The target is a DUF2505 domain-containing protein from Acidimicrobiia.

Target sequence: MCDIGAVKFGFEQRWAAPVDAIMETYLDEGFWNGLDGFSNMAPPQLLSLDRDDAAGTALVRLRYKVNATLPAQAARFIDPDDVAWVQETEWDLTALTAQVRFLPVQAAGLMRASASIDVRADGADTVRELRGEFKVKIPLVGGRVEKAVVGDIGTNLEEEADAVAEHLGID

Starting minibinder sequence: NSNRPSSLDLFLFIVSFEKAVKEVLKENLSDEEIKEKLEKIVDEFLEYFKELLKKLGIKMSEEEQRKKLRELIKEIIEEYKKQ

Predicted starting complex, target first:
């Protein structure tokens, strides 16, 4: 039986730049360390970027935190630093594909999310396709939660893609 | 932060509620004492859950809100027992 409980999503981004330029940007610590605020969250902290050219792999690990004015009910129980997750992106540099994992610091048993990425040339352009899913073990009330979460993901991905274009000096 | 995206508010709620429940479960208490304390957690988080639902545009009676929080407690207990 297919994974019917998971919410699926897909996004596509395009740059007027060659694939090598896009990939070097995503594998550039300076790009990640220079990110300014996104509209819906603080920029991530780069934890590590491990490139192994002989193996044709790379692993990028980013930490995201929820910015921390906690409601009084939450503040009694949690440290703001616990309201965070690590995103791991594991690249196959030969295939130009990646697996993305969402690793919450807390509540890992109650939620999961993952995605795959494919990057390819299309003439002089680069296209990145992201396909993912998430599931939260809270009894959610149908499509409104799904749309809100998917919309937030889409906004973040579009702003990331804009930052890549800015880094490369393209429109 | 009332202007946080809904996905981050949901994440904050889940993490906070789980932590509160786990603090009760770590205590060496009788089943009845745990039940009583977990109901207090439901009471304490009810207003917070109501505000989250409002931001998401979800109408839900208080009785159903309590039922949903108790369902989440069951999930947390199941995950706690796996550790």

All structures and outcomes here are computed predictions, plausible but untested by experiment.

Q: How does the starting binder, the first reference, fare with methionine in place of Leu12 and lysine in place of Glu75?

A: The variant comes out about level in the prediction, so neither replacement is kept. In the binder's first helix, Leu12 rests against target Leu70 and Val83, and the longer methionine also reaches Val66 and Ala68. In the third helix, Lys75 lies against target Lys137 and Ile138, whereas glutamate only grazes the surface. Touching more of the target does not by itself improve a design.

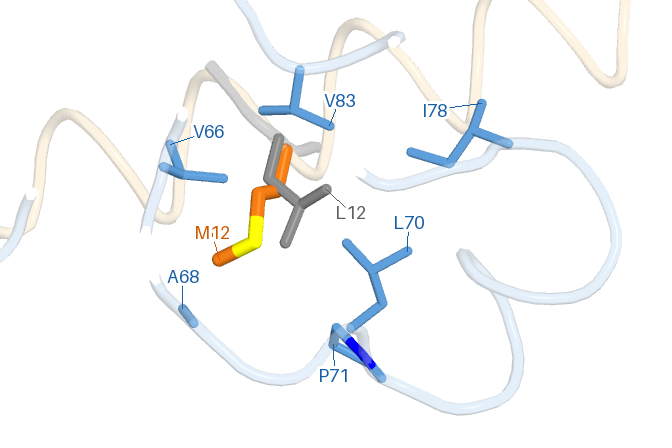
Methionine (orange) in place of binder Leu12 (gray), with target residues including Val66, Ala68, Leu70 and Val83 in blue. Here and below, any dashes link polar atoms that lie close in one sampled model; the discussion ignores those that don't recur across predictions.

Q: What happens with lysine in place of binder Asn1 and proline in place of Ile14?

A: This variant comes out far behind in the prediction. Ile14, in the first helix, nestles among target Leu110, Met111 and Ile138, which proline scarcely reaches. Proline also lacks the backbone hydrogen that a helix uses for bonding. It is the likelier cause, since binder position 1 has little contact to lose.

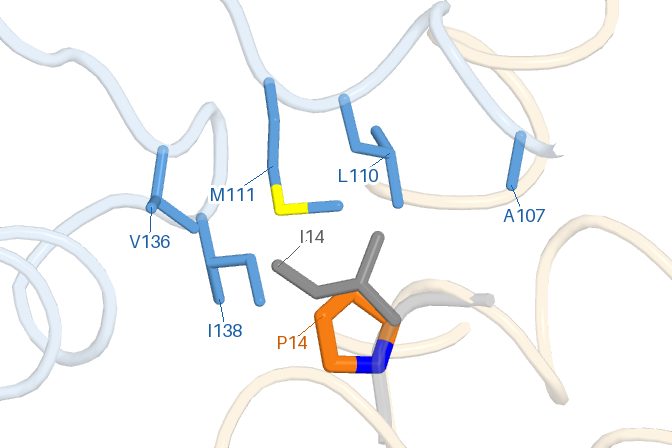
Proline in place of binder Ile14, near target Leu110, Met111 and Ile138.

Q: What if the binder has tyrosine in place of Glu18, serine in place of Lys50 and phenylalanine in place of Leu72?

A: The variant comes out ahead in the prediction and becomes the reference. In the first helix, Tyr18 gives up glutamate's hydrogen bond to the backbone of target Ala107 but still lies against Ala107 and Leu110. In the third helix, Phe72 keeps leucine's contact with target Ile138 and adds Leu110. Binder position 50 makes no lasting contact either way. The rings may suit this nonpolar patch, though no replacement is tested alone.

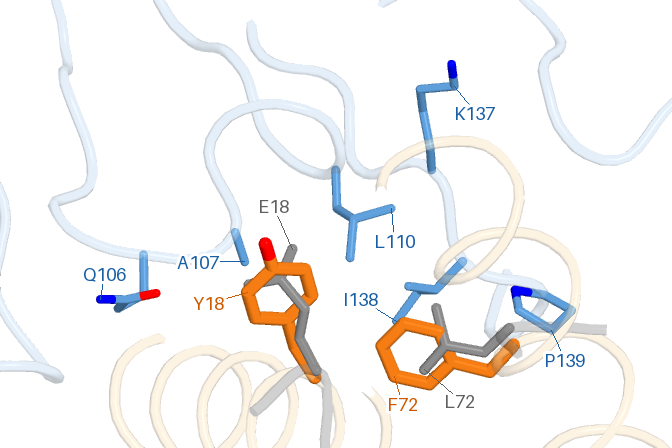
Phenylalanine in place of binder Leu72 and tyrosine in place of Glu18, beside target Ala107, Leu110 and Ile138.

Q: How do proline in place of binder Leu12 and phenylalanine in place of Glu79 compare with this reference?

A: In the prediction, the pair comes out behind. Pro12 still meets target Leu70 and Val83 but loses Pro71, which leucine touches in this reference. Phe79, late in the third helix, adds target Leu110 to an existing contact with Gly109. Nearby, binder Leu8 parts from target Trp85, suggesting that proline disturbs the first helix.

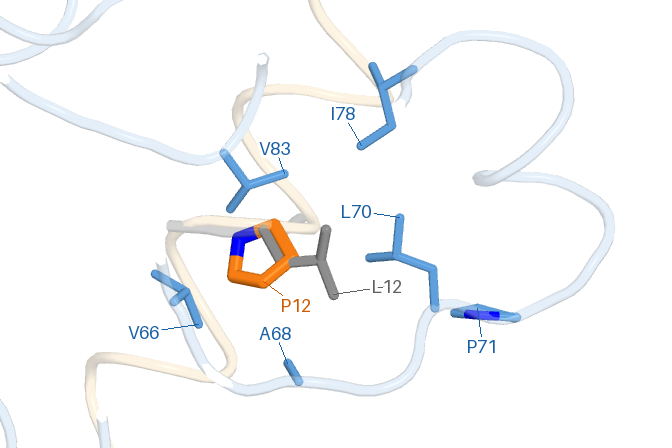
Proline in place of binder Leu12, facing target Leu70, Pro71 and Val83.

Q: What follows from glutamate in place of binder Phe11 and methionine in place of Val15?

A: The variant comes out behind by a wide margin in the prediction. Phe11, in the first helix, occupies a hydrophobic pocket formed by target Val66, Val83, Ala84, Trp85, Pro104 and Met111. Glutamate retains only Val83 and Met111. Met15 leaves target Asp82 and adds Ile78, Val83 and Ala107, but that probably cannot offset trading a buried ring for a charge that prefers water.

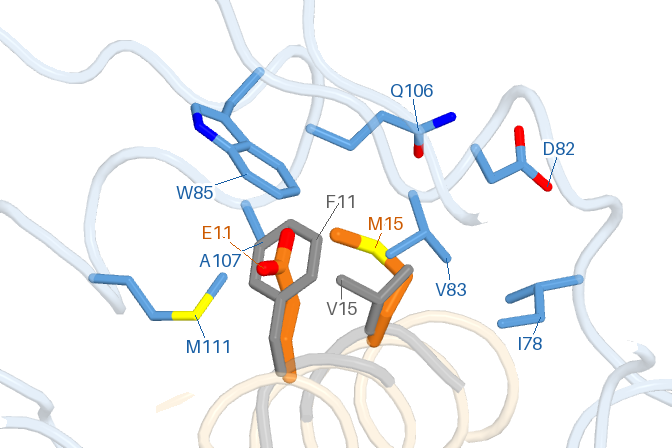
Glutamate in place of binder Phe11 and methionine in place of Val15, with target Ile78, Val83, Trp85 and Met111.

Q: Where do glycine in place of Ser7 and glutamine in place of Lys19 leave the binder?

A: It comes out roughly even in the prediction, and the reference stands. At the start of the first helix, Gly7 loses serine's side-chain hydrogen bond to target Asp152 and its contact with Val149. The backbone bond to Asp152 survives, and binder Leu8 adds another, perhaps compensating. Gln19 keeps target Ile78 but gives up Gln106 and lysine's salt bridge to Asp82, which therefore looks dispensable.

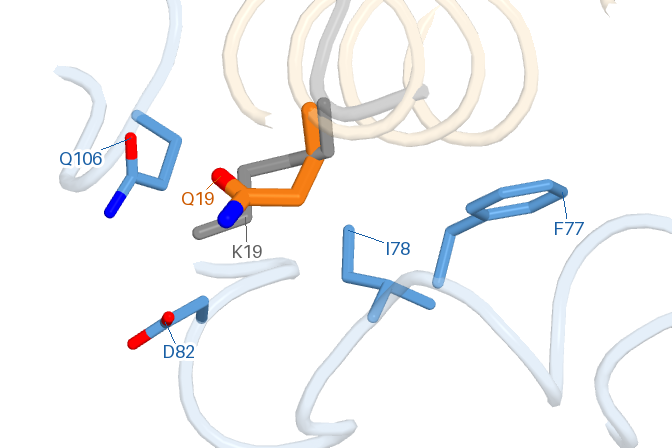
Glutamine in place of binder Lys19, near target Ile78, Asp82 and Gln106.

Q: What about tyrosine in place of binder Ile14, glutamine in place of Phe45 and proline in place of Glu79?

A: Together they come out far behind in the prediction. Tyr14 holds target Ile138 but loses Met111. In the second helix, Gln45 only brushes target Phe77, where phenylalanine packs against it, and Pro79 loses target Gly109. Binder Phe11 also sheds part of its pocket, possibly displaced by the bulky tyrosine one turn away. Any of these replacements could contribute.

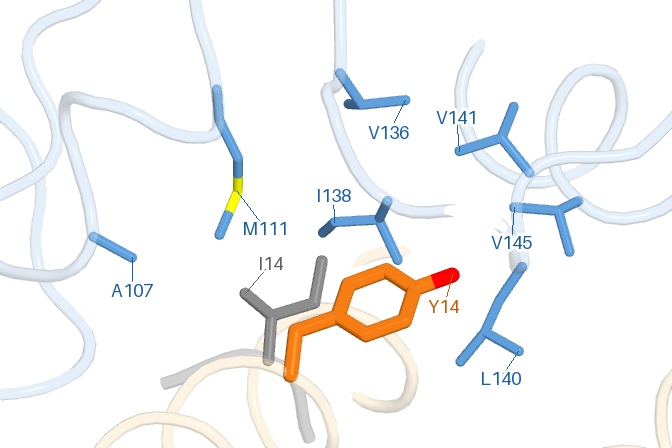
Tyrosine in place of binder Ile14, among target Met111, Val136 and Ile138.

Q: How does the binder respond to phenylalanine in place of Leu8 and arginine in place of Glu79?

A: This variant comes out behind in the prediction. Early in the first helix, Leu8 touches target Met41, Val66 and Trp85, and phenylalanine exchanges Met41 for the more polar Asn40. Arg79 gains target Leu110 and a hydrogen bond to the backbone of Gly109, but brings a positive charge near Lys137. A poorer fit of the ring, charge repulsion or both may be responsible.

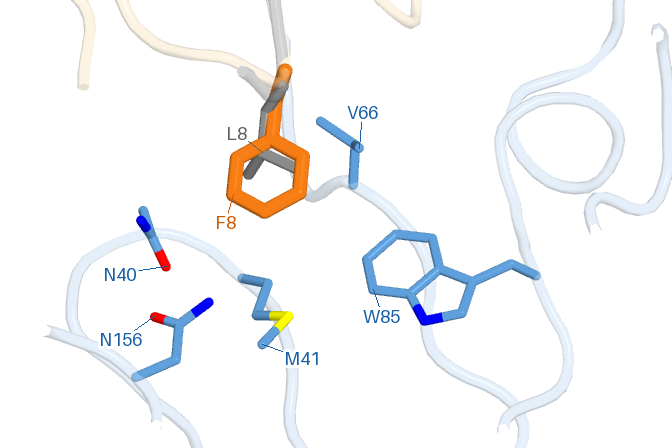
Phenylalanine in place of binder Leu8, beside target Asn40, Met41, Val66 and Trp85.

Q: What is the effect of isoleucine in place of binder Glu44 and phenylalanine in place of Tyr48?

A: The pair comes out ahead in the prediction, and both second-helix replacements join the reference. Glu44 forms a salt bridge with target Arg76, whereas isoleucine leans against Phe77. Phe48, lacking tyrosine's hydroxyl, keeps target Pro71 and releases Gln73. Covering nonpolar surface here may be worth more than those polar partners, although binder Glu79 also gains a salt bridge to target Lys137.

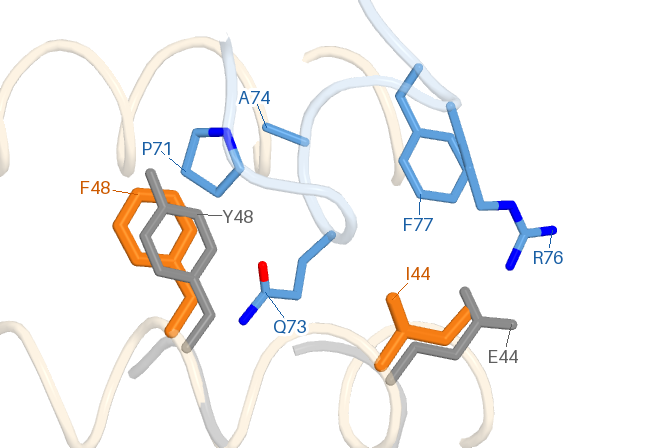
Isoleucine in place of binder Glu44 and phenylalanine in place of Tyr48, opposite target Pro71, Gln73, Arg76 and Phe77.

Q: What happens with glutamate in place of binder Leu8 and asparagine in place of Glu75?

A: In the prediction, this variant comes out behind the reference. Glu8 touches target Met41 and Val66 but loses leucine's contact with Trp85. Asn75 makes a new hydrogen bond to the backbone of target Lys137. Putting a charge among hydrophobic side chains plausibly costs more than that bond returns.

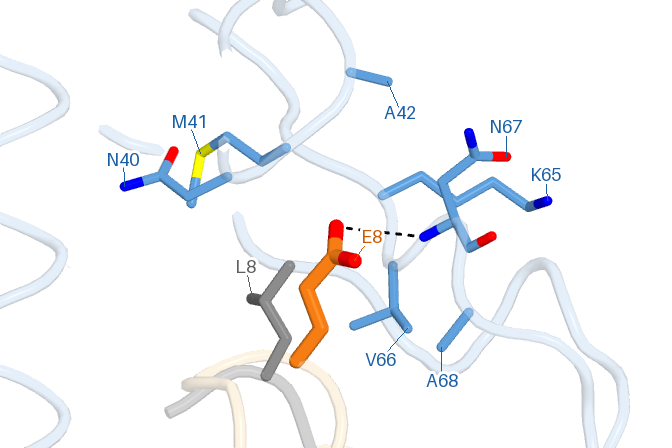
Glutamate in place of binder Leu8, near target Asn40, Met41 and Val66.

Q: How does the binder fare with aspartate in place of Asn3, tyrosine in place of Leu8 and lysine in place of Leu56?

A: It comes out a long way behind in the prediction. In the opening loop, Asp3 loses a backbone hydrogen bond to target Asn40. Tyr8 keeps target Val66 and Trp85 and adds Asn40 and Met41. Position 56, ending the binder's second helix, only skims the target either way. The lost bond and the larger, more polar ring may matter, but the contacts do not readily explain so large a drop.

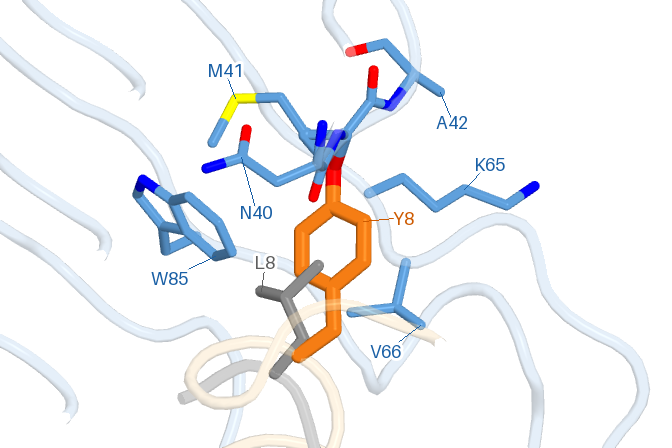
Tyrosine in place of binder Leu8, with target Asn40, Met41, Val66 and Trp85.

Q: What if phenylalanine in place of binder Leu8 comes with histidine in place of Phe72?

A: The combination comes out behind in the prediction. Phe8 adds target Asn40 and Met41 to leucine's partners, while the smaller, more polar His72 keeps target Ile138 and Pro139 but loses Leu110. Every variant that alters binder Leu8 trails its reference, which suggests that leucine fits well, though each carries other replacements too.

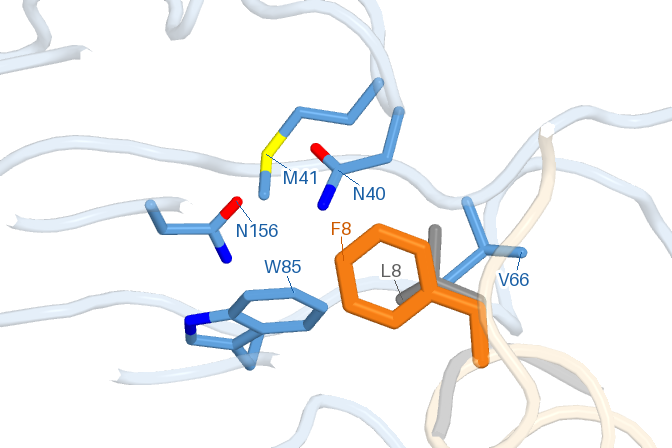
Phenylalanine in place of binder Leu8, facing target Asn40, Met41, Val66 and Trp85.

Q: What do threonine in place of binder Leu53 and arginine in place of Ile76 do?

A: They come out behind in the prediction. Position 53, in the binder's second helix, hardly meets the target before or after. Arg76, in the third, makes firmer contact with target Leu110 than isoleucine does, yet binder Lys68, Glu71 and Phe72 all lose target Pro139. Accommodating the long, charged side chain may shift this helix away from the target loop.

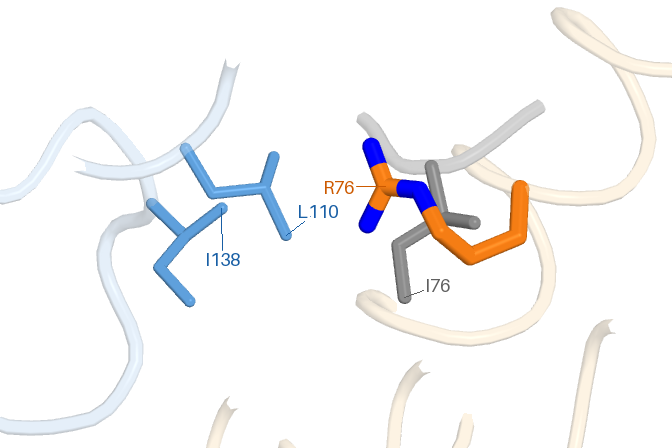
Arginine in place of binder Ile76, beside target Leu110 and Ile138.

Q: How do histidine in place of binder Glu47, tryptophan in place of Leu56 and tyrosine in place of Glu79 perform?

A: The prediction has this variant coming out behind. His47, like glutamate, only grazes target Gln73. Trp56 gains target Val145 and a backbone hydrogen bond to Arg144. Tyr79 adds target Ala107 and a hydrogen bond to the backbone of Gly109, but forfeits the salt bridge to Lys137. That loss may count, although such mixed contacts leave the cause unclear.

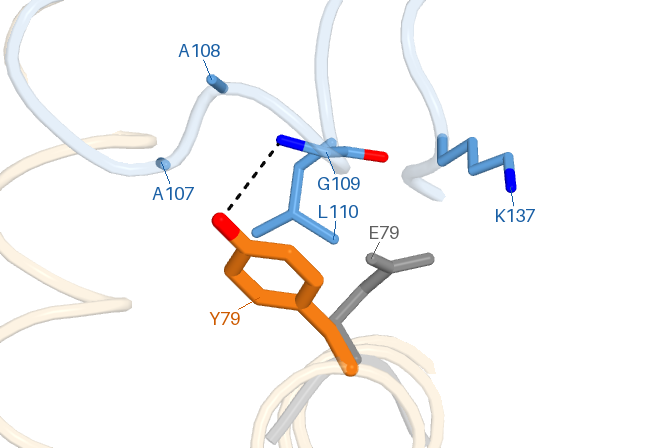
Tyrosine in place of binder Glu79, near target Ala107, Gly109, Leu110 and Lys137.

Q: What follows from valine in place of binder Lys68 and valine in place of Glu75?

A: This variant comes out ahead in the prediction and takes over as the reference. In the binder's third helix, position 68 moves from target Pro139 to Leu140. Val75 settles against target Lys137 and Pro139, where glutamate makes little contact. Binder Leu10 also gains target Phe134, Val145 and Val149. Compact nonpolar side chains may let the target loop sit more snugly, though the two valines' contributions cannot be separated.

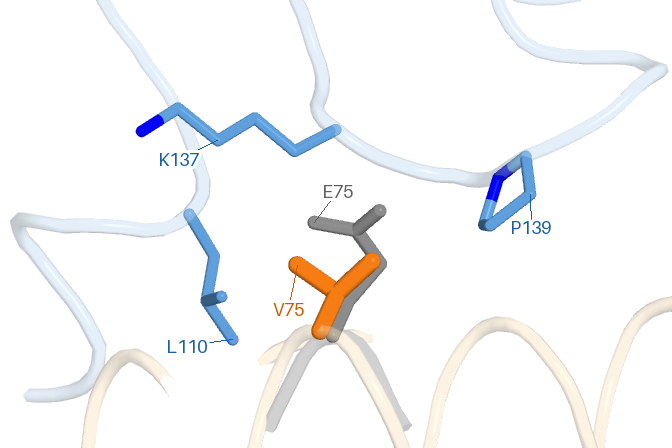
Valine in place of binder Glu75, with target Leu110, Lys137 and Pro139.

Q: What happens with glycine in place of binder Ser7 and leucine in place of Phe11?

A: The pair comes out behind in the prediction. Gly7 again keeps only its backbone hydrogen bond to target Asp152. Leu11 loses all of phenylalanine's pocket contacts and touches target Val149 instead. Because the earlier Gly7 variant comes out level, leucine is the likelier cause, suggesting that the pocket needs the ring's size and shape as well as hydrophobicity.

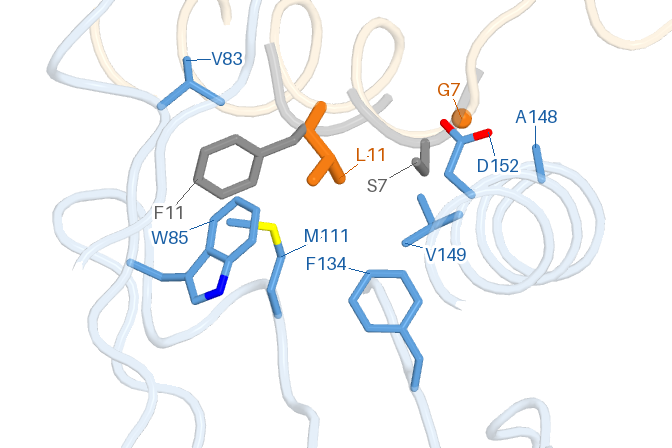
Leucine in place of binder Phe11 and glycine in place of Ser7, with target Trp85, Met111, Val149 and Asp152.

The best design overall carries Tyr18, Ile44, Phe48, Ser50, Val68, Phe72 and Val75, and comes out far ahead of the starting binder in the prediction, with a confidently modelled interface.

Final sequence: NSNRPSSLDLFLFIVSFYKAVKEVLKENLSDEEIKEKLEKIVDIFLEFFSELLKKLGIKMSEEEQRKVLREFIKVIIEEYKKQ

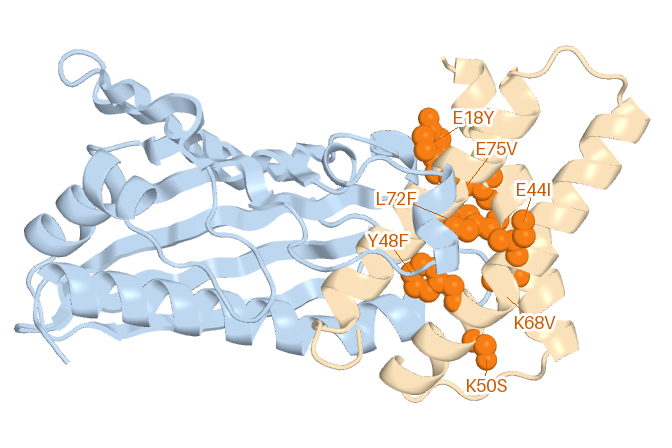
The final complex, with the target pale blue, the binder pale orange and side chains that differ from the start as orange spheres.

Against this target, the predictions favor a binder whose first helix supplies the hydrophobic center of the interface. That means a phenylalanine ring at position 11 for the pocket around target Trp85 and Met111, flanked by aliphatic side chains at binder positions 8, 10, 12 and 14. The start of that helix offers backbone hydrogen bonds to target Asp152.

Around this center, the predictions favor broader nonpolar coverage, although the evidence comes from grouped replacements. Binder Ile44 and Phe45 cover target Phe77, and binder Phe48 covers target Pro71. Rings at binder positions 18 and 72 meet target Leu110, while valines at binder positions 68 and 75 line the target loop from Lys137 to Leu140. Binder Glu79 seems worth keeping, since every variant that replaces it falls behind.

The predictions disfavor binders with proline in the first helix, charge at position 8, 11 or 76, bulky rings at 8 or 14, or polar side chains at 45 or 72, even when those variants gain contacts elsewhere.